Engineer: The target is the PAZ domain of Drosophila melanogaster argonaute-2: LERFSLKAKINNTTNLDYSRRFLEPFLRGINVVYTPPQSFQSAPRVYRVNGLSRAPASSETFEHDGKKVTIASYFHSRNYPLKFPQLHCLNVGSSIKSILLPIELCSIEE

The starting design is a 78-residue minibinder: MSREERRRSIAEWLRRNGEEEVREMVKEGYSKKQFEDFAIAMIFLAILHFGINSKERLEELFEVTEEVFDELYRRASQ

In silico complex, binder last:
């Protein structure tokens, strides 16, 4: 069999159906520290993870000021171009409110 | 932490958390795509566990993960 080549796969953003199956049970219920960019003037916060977003930050959208924007474009407009817009976001918060955070700004709480 | 120590720490963490699942996936006849998807899931977990936030550290994580998963797959396939 060919050697595994992960760099090309993750850089070209693929369907993560199999990864989601393994990953979401591990992620559900862990706590992460979200550290917003310093320019956001917001303190770090702890969130409980519910899973991964459906799409990478570069294509996952939300409504901001009545307009549909990607997570990556939102951060870019706030003067923090994401380093890894090709990675999926963490889905955090409660079952009532879904919040999407770029994984590059999160770490597991010690 | 030296580069060698960092890479060793990542590799040990990946082996500890991935070896049993890789063994079961080989036993069950999973495809190469399914193995790559599992390795990518482990990359996401490692990003969070090690707090990876730079291109250099992420590249290092990819390299170590490819090396470890090649090793785990070969061992499980014997």
């Amino acid at each position: 069999l060919e050697r595994f080549s992960l760099k090309a796969k993750i850089n070209n953003t693929t369907n993560l159906d199999y990864s989601r199956r393994f990953l979401e049970p591990f992620l559900r219920g862990i706590n992460v520290v979200y550290t917003p960019p310093q320019s956001f003037q917001s303190a770090p916060r702890v969130y409980r993870v519910n899973g991964l977003s459906r799409a990478p930050a570069s294509s996952e959208t939300f409504e901001h000021d009545g307009k549909k924007v990607t997570i990556a474009s939102y951060f870019h407009s706030r003067n923090y171009p994401l380093k890894f817009p090709q990675l999926h976001c963490l889905n955090v918060g409660s079952s009532i409110k879904s919040i999407l955070l770029p994984i590059e700004l999160c770490s597991i709480e010690e | 932490m030296s580069r060698e120590e960092r890479r060793r720490s990542i590799a040990e963490w990946l082996r500890r958390n991935g070896e049993e699942e890789v063994r079961e996936m080989v036993k069950e006849g999973y495809s190469k795509k399914q193995f790559e998807d599992f390795a990518i899931a482990m990359i996401f977990l490692a990003i969070l566990h090690f707090g990876i936030n730079s291109k250099e550290r992420l590249e290092e994580l990819f390299e170590v993960t490819e090396e470890v998963f090649d090793e785990l797959y070969r061992r499980a396939s014997q």

How does it sit?

Analyst: Mostly on its second and third helices. Binder Phe44, Leu45 and Leu48 fill a hydrophobic site that includes target Leu23, Leu52, Leu90 and Ile103. Binder Lys32, Glu36, Glu66, Asp70 and Tyr73 gather around the target's N-terminal stretch. All structures and outcomes here are computed rather than measured, with a model's score of the interface judging each mutation.

Engineer: The first step is Phe44Trp, where the phenylalanine nestles among target Leu16, Leu23, Leu52, Leu87, His88 and Ile103. How does it compare with the parent sequence, the best design so far?

Analyst: It is inferior by the score, so Phe44 stays. Tryptophan keeps most of those neighbours but loses target Leu16, and contacts shift elsewhere. The double ring probably fits the pocket less well.

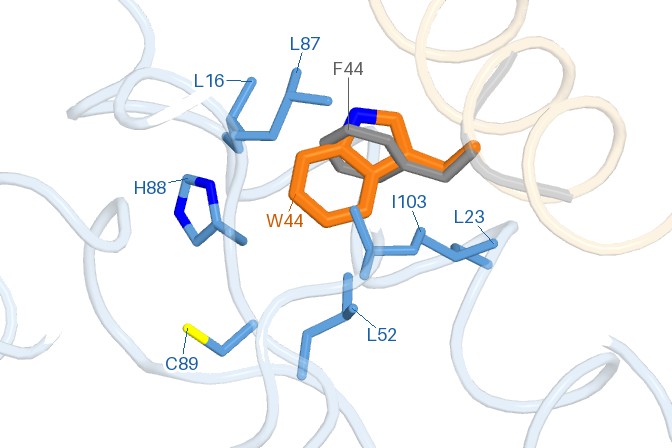
Phe44Trp, with the old side chain gray, the new one orange and target residues, including Leu16, Leu23 and His88, blue. These views use one predicted model apiece and draw its polar contacts as dashes; the text counts only contacts that most of the models share.

Engineer: What about Leu48Tyr? The leucine lies against target Leu90, Ile103, Cys106 and Ile108, and its backbone hydrogen-bonds to that of Ile108.

Analyst: By the score it is far inferior, and the binder can no longer be placed reliably. My inference is that tyrosine is too bulky for a site where the backbones come so close.

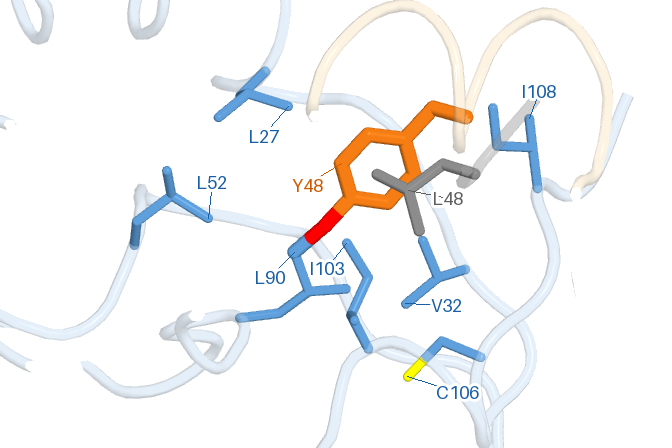
Leu48Tyr among target Leu90, Ile103, Cys106 and Ile108.

Engineer: And Ile40Gln, where the isoleucine touches target Lys9?

Analyst: The score is about level, and the parent sequence stands. Glutamine meets target Ile10 and hydrogen-bonds to target Ser19, while binder Phe44 loses target Leu16 and Leu87. The gains and losses may cancel.

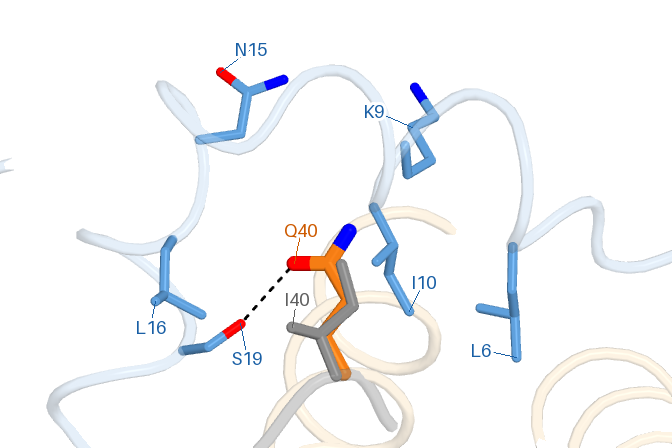
Ile40Gln near target Lys9, Ile10 and Ser19.

Engineer: Binder Glu66 rests on target Ser5 and Leu6 and hydrogen-bonds to the backbone of Leu6 and Lys7. What does Glu66Asn do?

Analyst: It makes little difference and is not kept. Asparagine still touches target Leu6 and bonds to the backbone of target Arg3 instead, so one polar attachment seems to replace another.

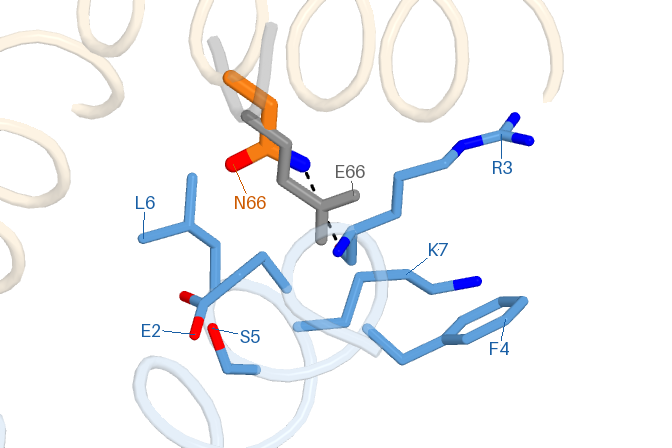
Glu66Asn beside target Arg3, Ser5, Leu6 and Lys7.

Engineer: The next step pairs Glu36Leu with Asp70Phe. Glu36 contacts target Phe4, Leu6 and Lys9, while Asp70 forms a salt bridge with target Arg3 and a hydrogen bond to the Phe4 backbone.

Analyst: The pair roughly ties with the parent sequence, and neither is retained. Leu36 keeps target Phe4 and Lys9, and Phe70 spreads over target Leu1 through Phe4. That packing may offset the lost polar bonds, but the two effects cannot be separated here.

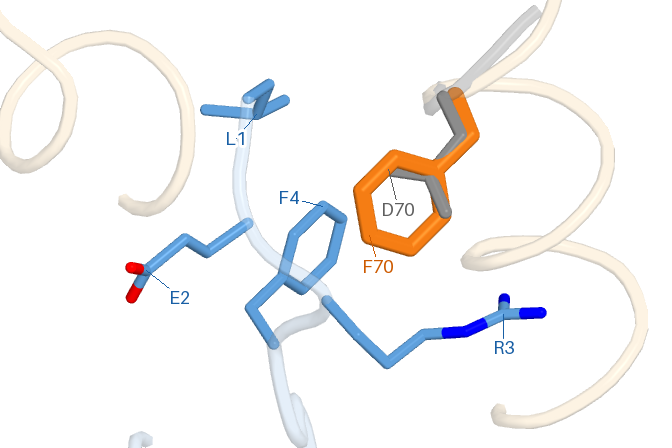
Asp70Phe with target Leu1, Glu2, Arg3 and Phe4.

Engineer: How about Glu36Trp with His49Pro? That is the same glutamate, plus a histidine that only grazes target Ile108.

Analyst: Together they are inferior by the score, and no dependable binding arrangement emerges. Proline could disturb the binder's second helix, or tryptophan could crowd the target's N-terminal stretch. Neither can be blamed alone.

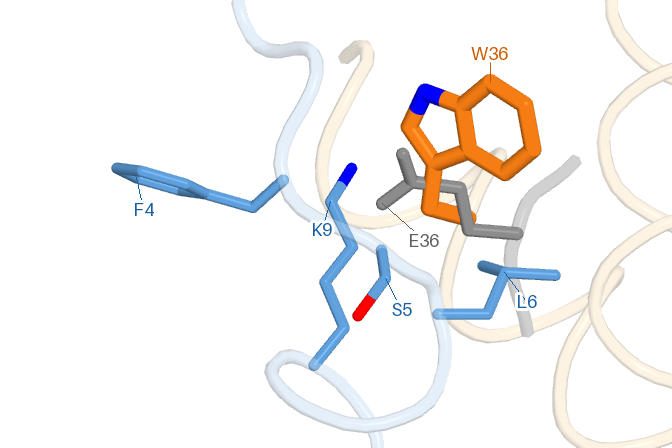
Glu36Trp beside target Phe4, Leu6 and Lys9.

Engineer: Then comes Asp37Arg. The aspartate forms a salt bridge with target Lys9, contacts target Tyr18 and Ser19, and bonds to Ser19 through its own backbone.

Analyst: That step is far inferior by the score. The pose is too uncertain to read contacts from, but the charge reversal plausibly turns attraction to target Lys9 into repulsion.

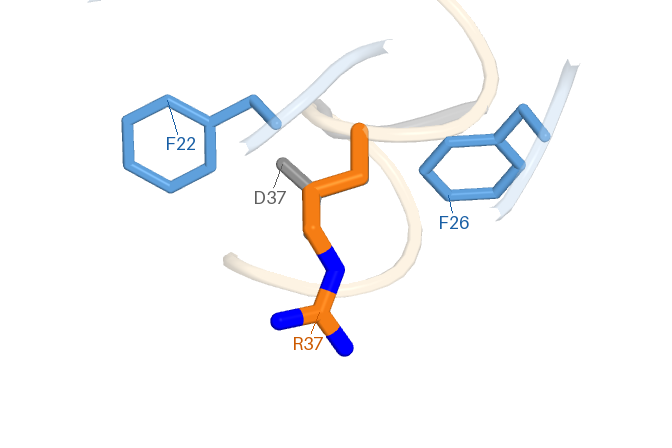
Asp37Arg, with the old binder overlaid on the new pose and target Phe22 and Phe26 drawn.

Engineer: What happens with Tyr73Val, on the third helix? The tyrosine leans on target Leu1 and Phe4.

Analyst: It is superior by the score and enters the parent sequence. Valine keeps target Phe4, and binder Glu66 gains contact with that ring while losing its bond to the target's Lys7 backbone. A smaller side chain may let this stretch settle better, though the contacts offer no clear explanation.

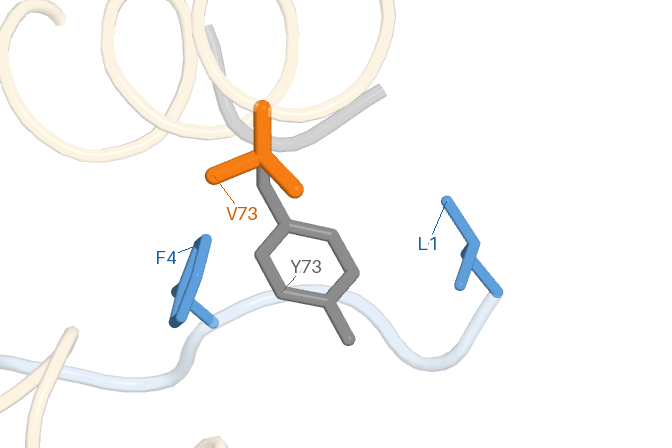
Tyr73Val next to target Leu1 and Phe4.

Engineer: In the binder's loop, the backbone of Asn53 hydrogen-bonds to target Lys83. How does Asn53Glu fare?

Analyst: The score hardly moves, so Asn53 remains. Glutamate only brushes target Lys83 and Phe84, while binder Met25, Tyr30 and Gln34 pick up target Tyr18, perhaps making up for the lost bond.

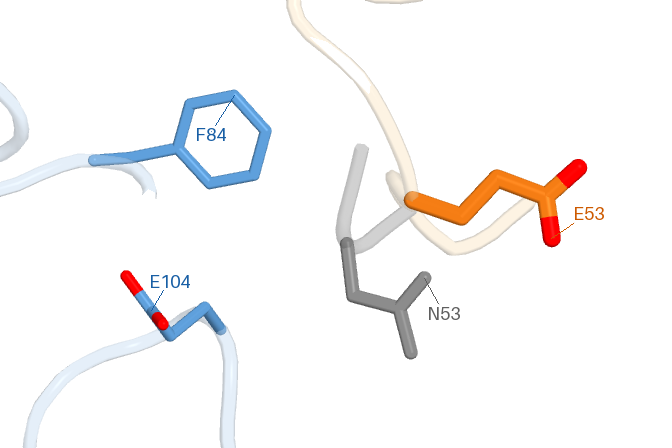
Asn53Glu near target Phe84 and Glu104.

Engineer: And Ile40Thr? In this parent sequence the isoleucine touches target Lys9 and Ile10.

Analyst: Threonine is inferior by the score. It gives up both for target Leu16. Since polar glutamine is tolerated in the earlier step, shorter reach is a likelier cause than polarity alone.

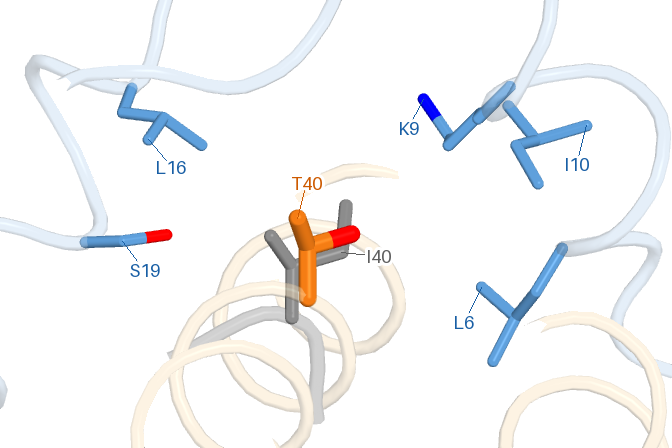
Ile40Thr among target Lys9, Ile10 and Leu16.

Engineer: What about Glu36Leu by itself? The glutamate still lies against target Phe4, Leu6 and Lys9, and now also makes a salt bridge with that lysine.

Analyst: Alone, it comes out inferior by the score. Leucine holds only target Phe4, so losing the charge pair probably matters. In the earlier tie, Phe70 may compensate, or there may be less to lose because the starting design lacks this bridge.

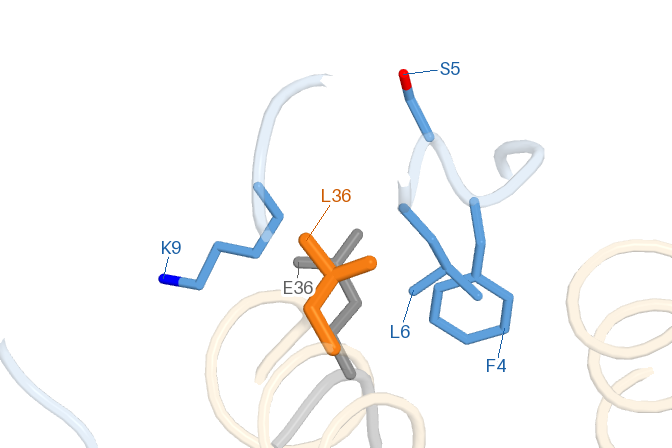
Glu36Leu with target Phe4, Leu6 and Lys9.

Engineer: Next is Phe44Tyr. The ring currently sits among target Ile10, Leu23, Leu52, Leu87, His88 and Ile103.

Analyst: By the score this is superior, and Tyr44 is carried forward. It keeps all those neighbours, adds target Leu16, and hydrogen-bonds to both the side chain and backbone of target His88. The hydroxyl apparently satisfies polar groups in a mostly greasy pocket, without the width of tryptophan.

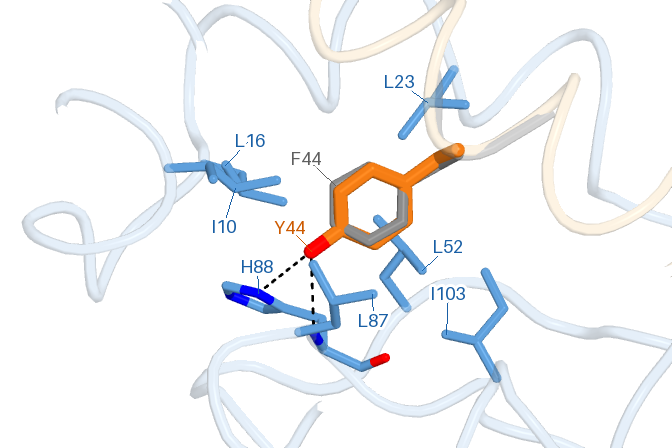
Phe44Tyr surrounded by target Leu16, Leu23, Leu52, His88 and Ile103.

Engineer: How do Glu36Phe and Val73Met do together? Glu36 has the same contacts and salt bridge, and Val73 now touches target Leu1 and Phe4.

Analyst: They are far inferior by the score. Phe36 contacts target Leu6 and Lys9 but cannot pair with the charge, and Met73 touches only target Phe4. The lost bridge echoes Glu36Leu, although methionine may share the responsibility.

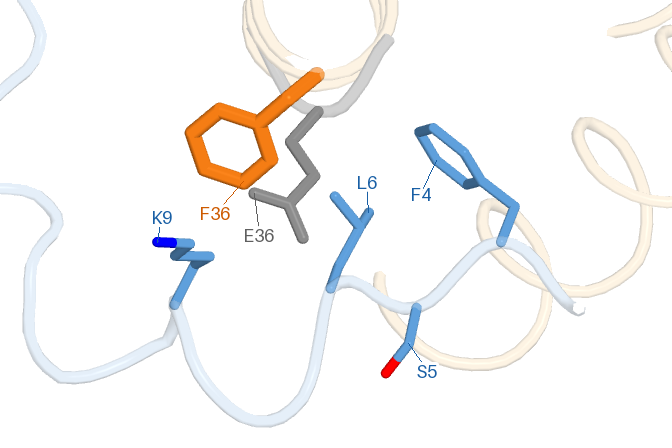
Glu36Phe near target Phe4, Leu6 and Lys9.

Engineer: And Gln34Tyr with Lys55Trp? The glutamine scarcely reaches target Phe22, and the lysine rests against target Lys83.

Analyst: The pair is slightly superior by the score, and both join the parent sequence. Tyr34 settles on target Phe22. Trp55 covers target Ile10, Phe84 and Gln86 and hydrogen-bonds to the Lys83 backbone. Binder Tyr44 also gains a bond to target Thr13. The rings probably bury more surface, but either could account for the small gain.

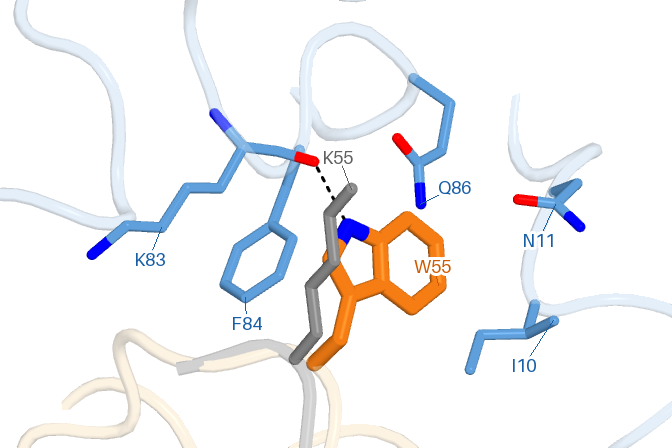
Lys55Trp beside target Ile10, Lys83, Phe84 and Gln86.

Engineer: What of Lys32Ser with Lys33Ser? Lys32 bonds to the backbone of target Arg3 and lies along target Phe4, whereas Lys33 just skims target Tyr18.

Analyst: The result is slightly inferior by the score, so both lysines stay. Ser32 has no lasting contact with the target, and Ser33 hardly meets target Lys9. Losing the reach of Lys32 is a plausible cause, though this step does not isolate it.

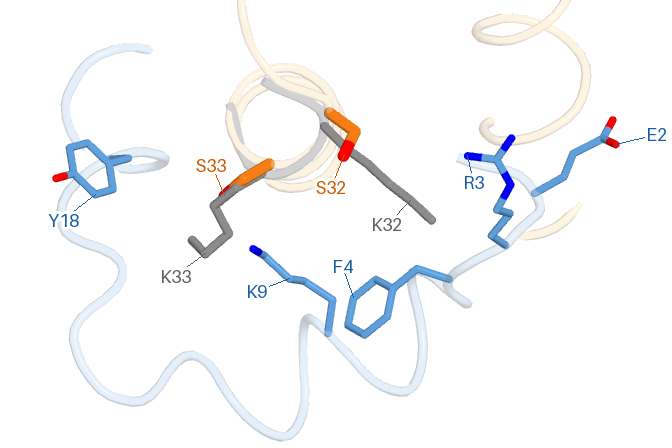
Lys32Ser and Lys33Ser with target Arg3, Phe4, Lys9 and Tyr18.

Engineer: Binder Leu58 spans target Ile10 and Phe84. What does Leu58Val give?

Analyst: A design that is inferior by the score. Valine keeps target Phe84 but loses Ile10, and binder Ala41 loses target Ser19 and Leu23. Valine seems too short to bridge the gap.

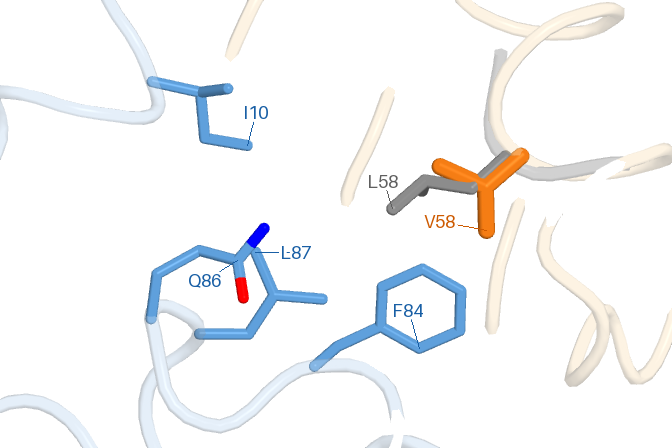
Leu58Val near target Ile10 and Phe84.

Engineer: And Glu59Asp, where the glutamate touches target Ile10?

Analyst: The score is essentially unchanged, and Glu59 stays. Aspartate makes a salt bridge with target Lys7, but binder Lys32 lets go of target Arg3 and Phe4. The new charge pair may simply balance losses elsewhere.

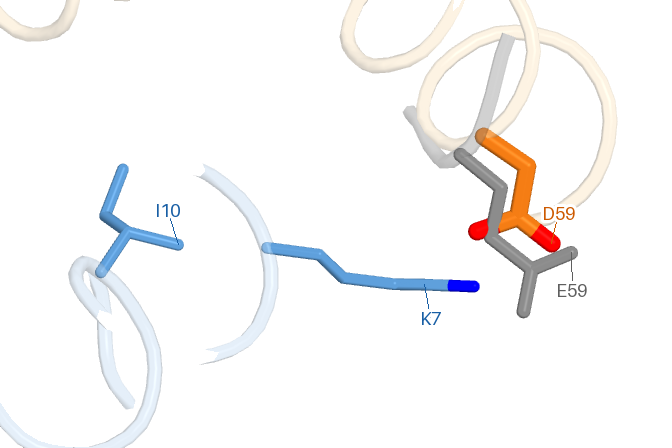
Glu59Asp beside target Lys7 and Ile10.

Engineer: Which design is best overall?

Analyst: The one carrying Gln34Tyr, Phe44Tyr, Lys55Trp and Tyr73Val: MSREERRRSIAEWLRRNGEEEVREMVKEGYSKKYFEDFAIAMIYLAILHFGINSWERLEELFEVTEEVFDELVRRASQ

It is far superior to the start by the score, and its interface is predicted with moderate confidence.

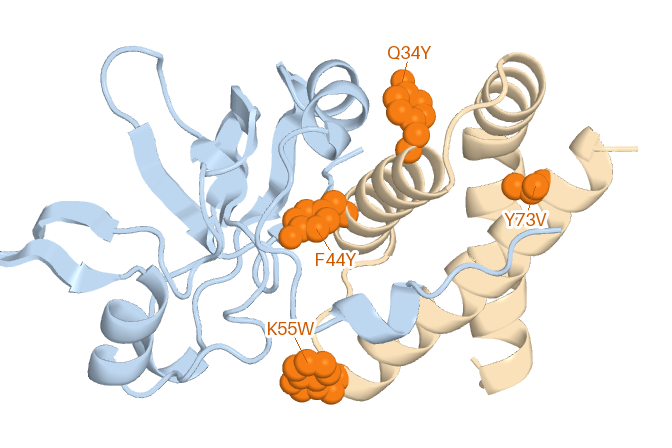
The whole final complex, with the target pale blue, the binder pale orange and side chains that differ from the start as orange spheres.

Engineer: So what does this target want from a binder?

Analyst: The predictions favor a hydrophobic second helix with carefully sized side chains: tyrosine at binder position 44, filling the pocket while bonding to target His88, and leucine at 48 against the target's strands. Leucine at 58 links target Ile10 and Phe84. Near target Lys9 they favor acidic residues at 36 and 37, and beside target Phe4, valine over tyrosine at 73. Aromatics at 34 and 55 help slightly as a pair, as does keeping the lysines at 32 and 33. Positions 53, 59 and 66 each tolerate the polar replacement tried.

The predictions argue against tryptophan at 44, tyrosine at 48, arginine at 37, a hydrophobic swap at 36 on its own, and shorter side chains at 40 or 58.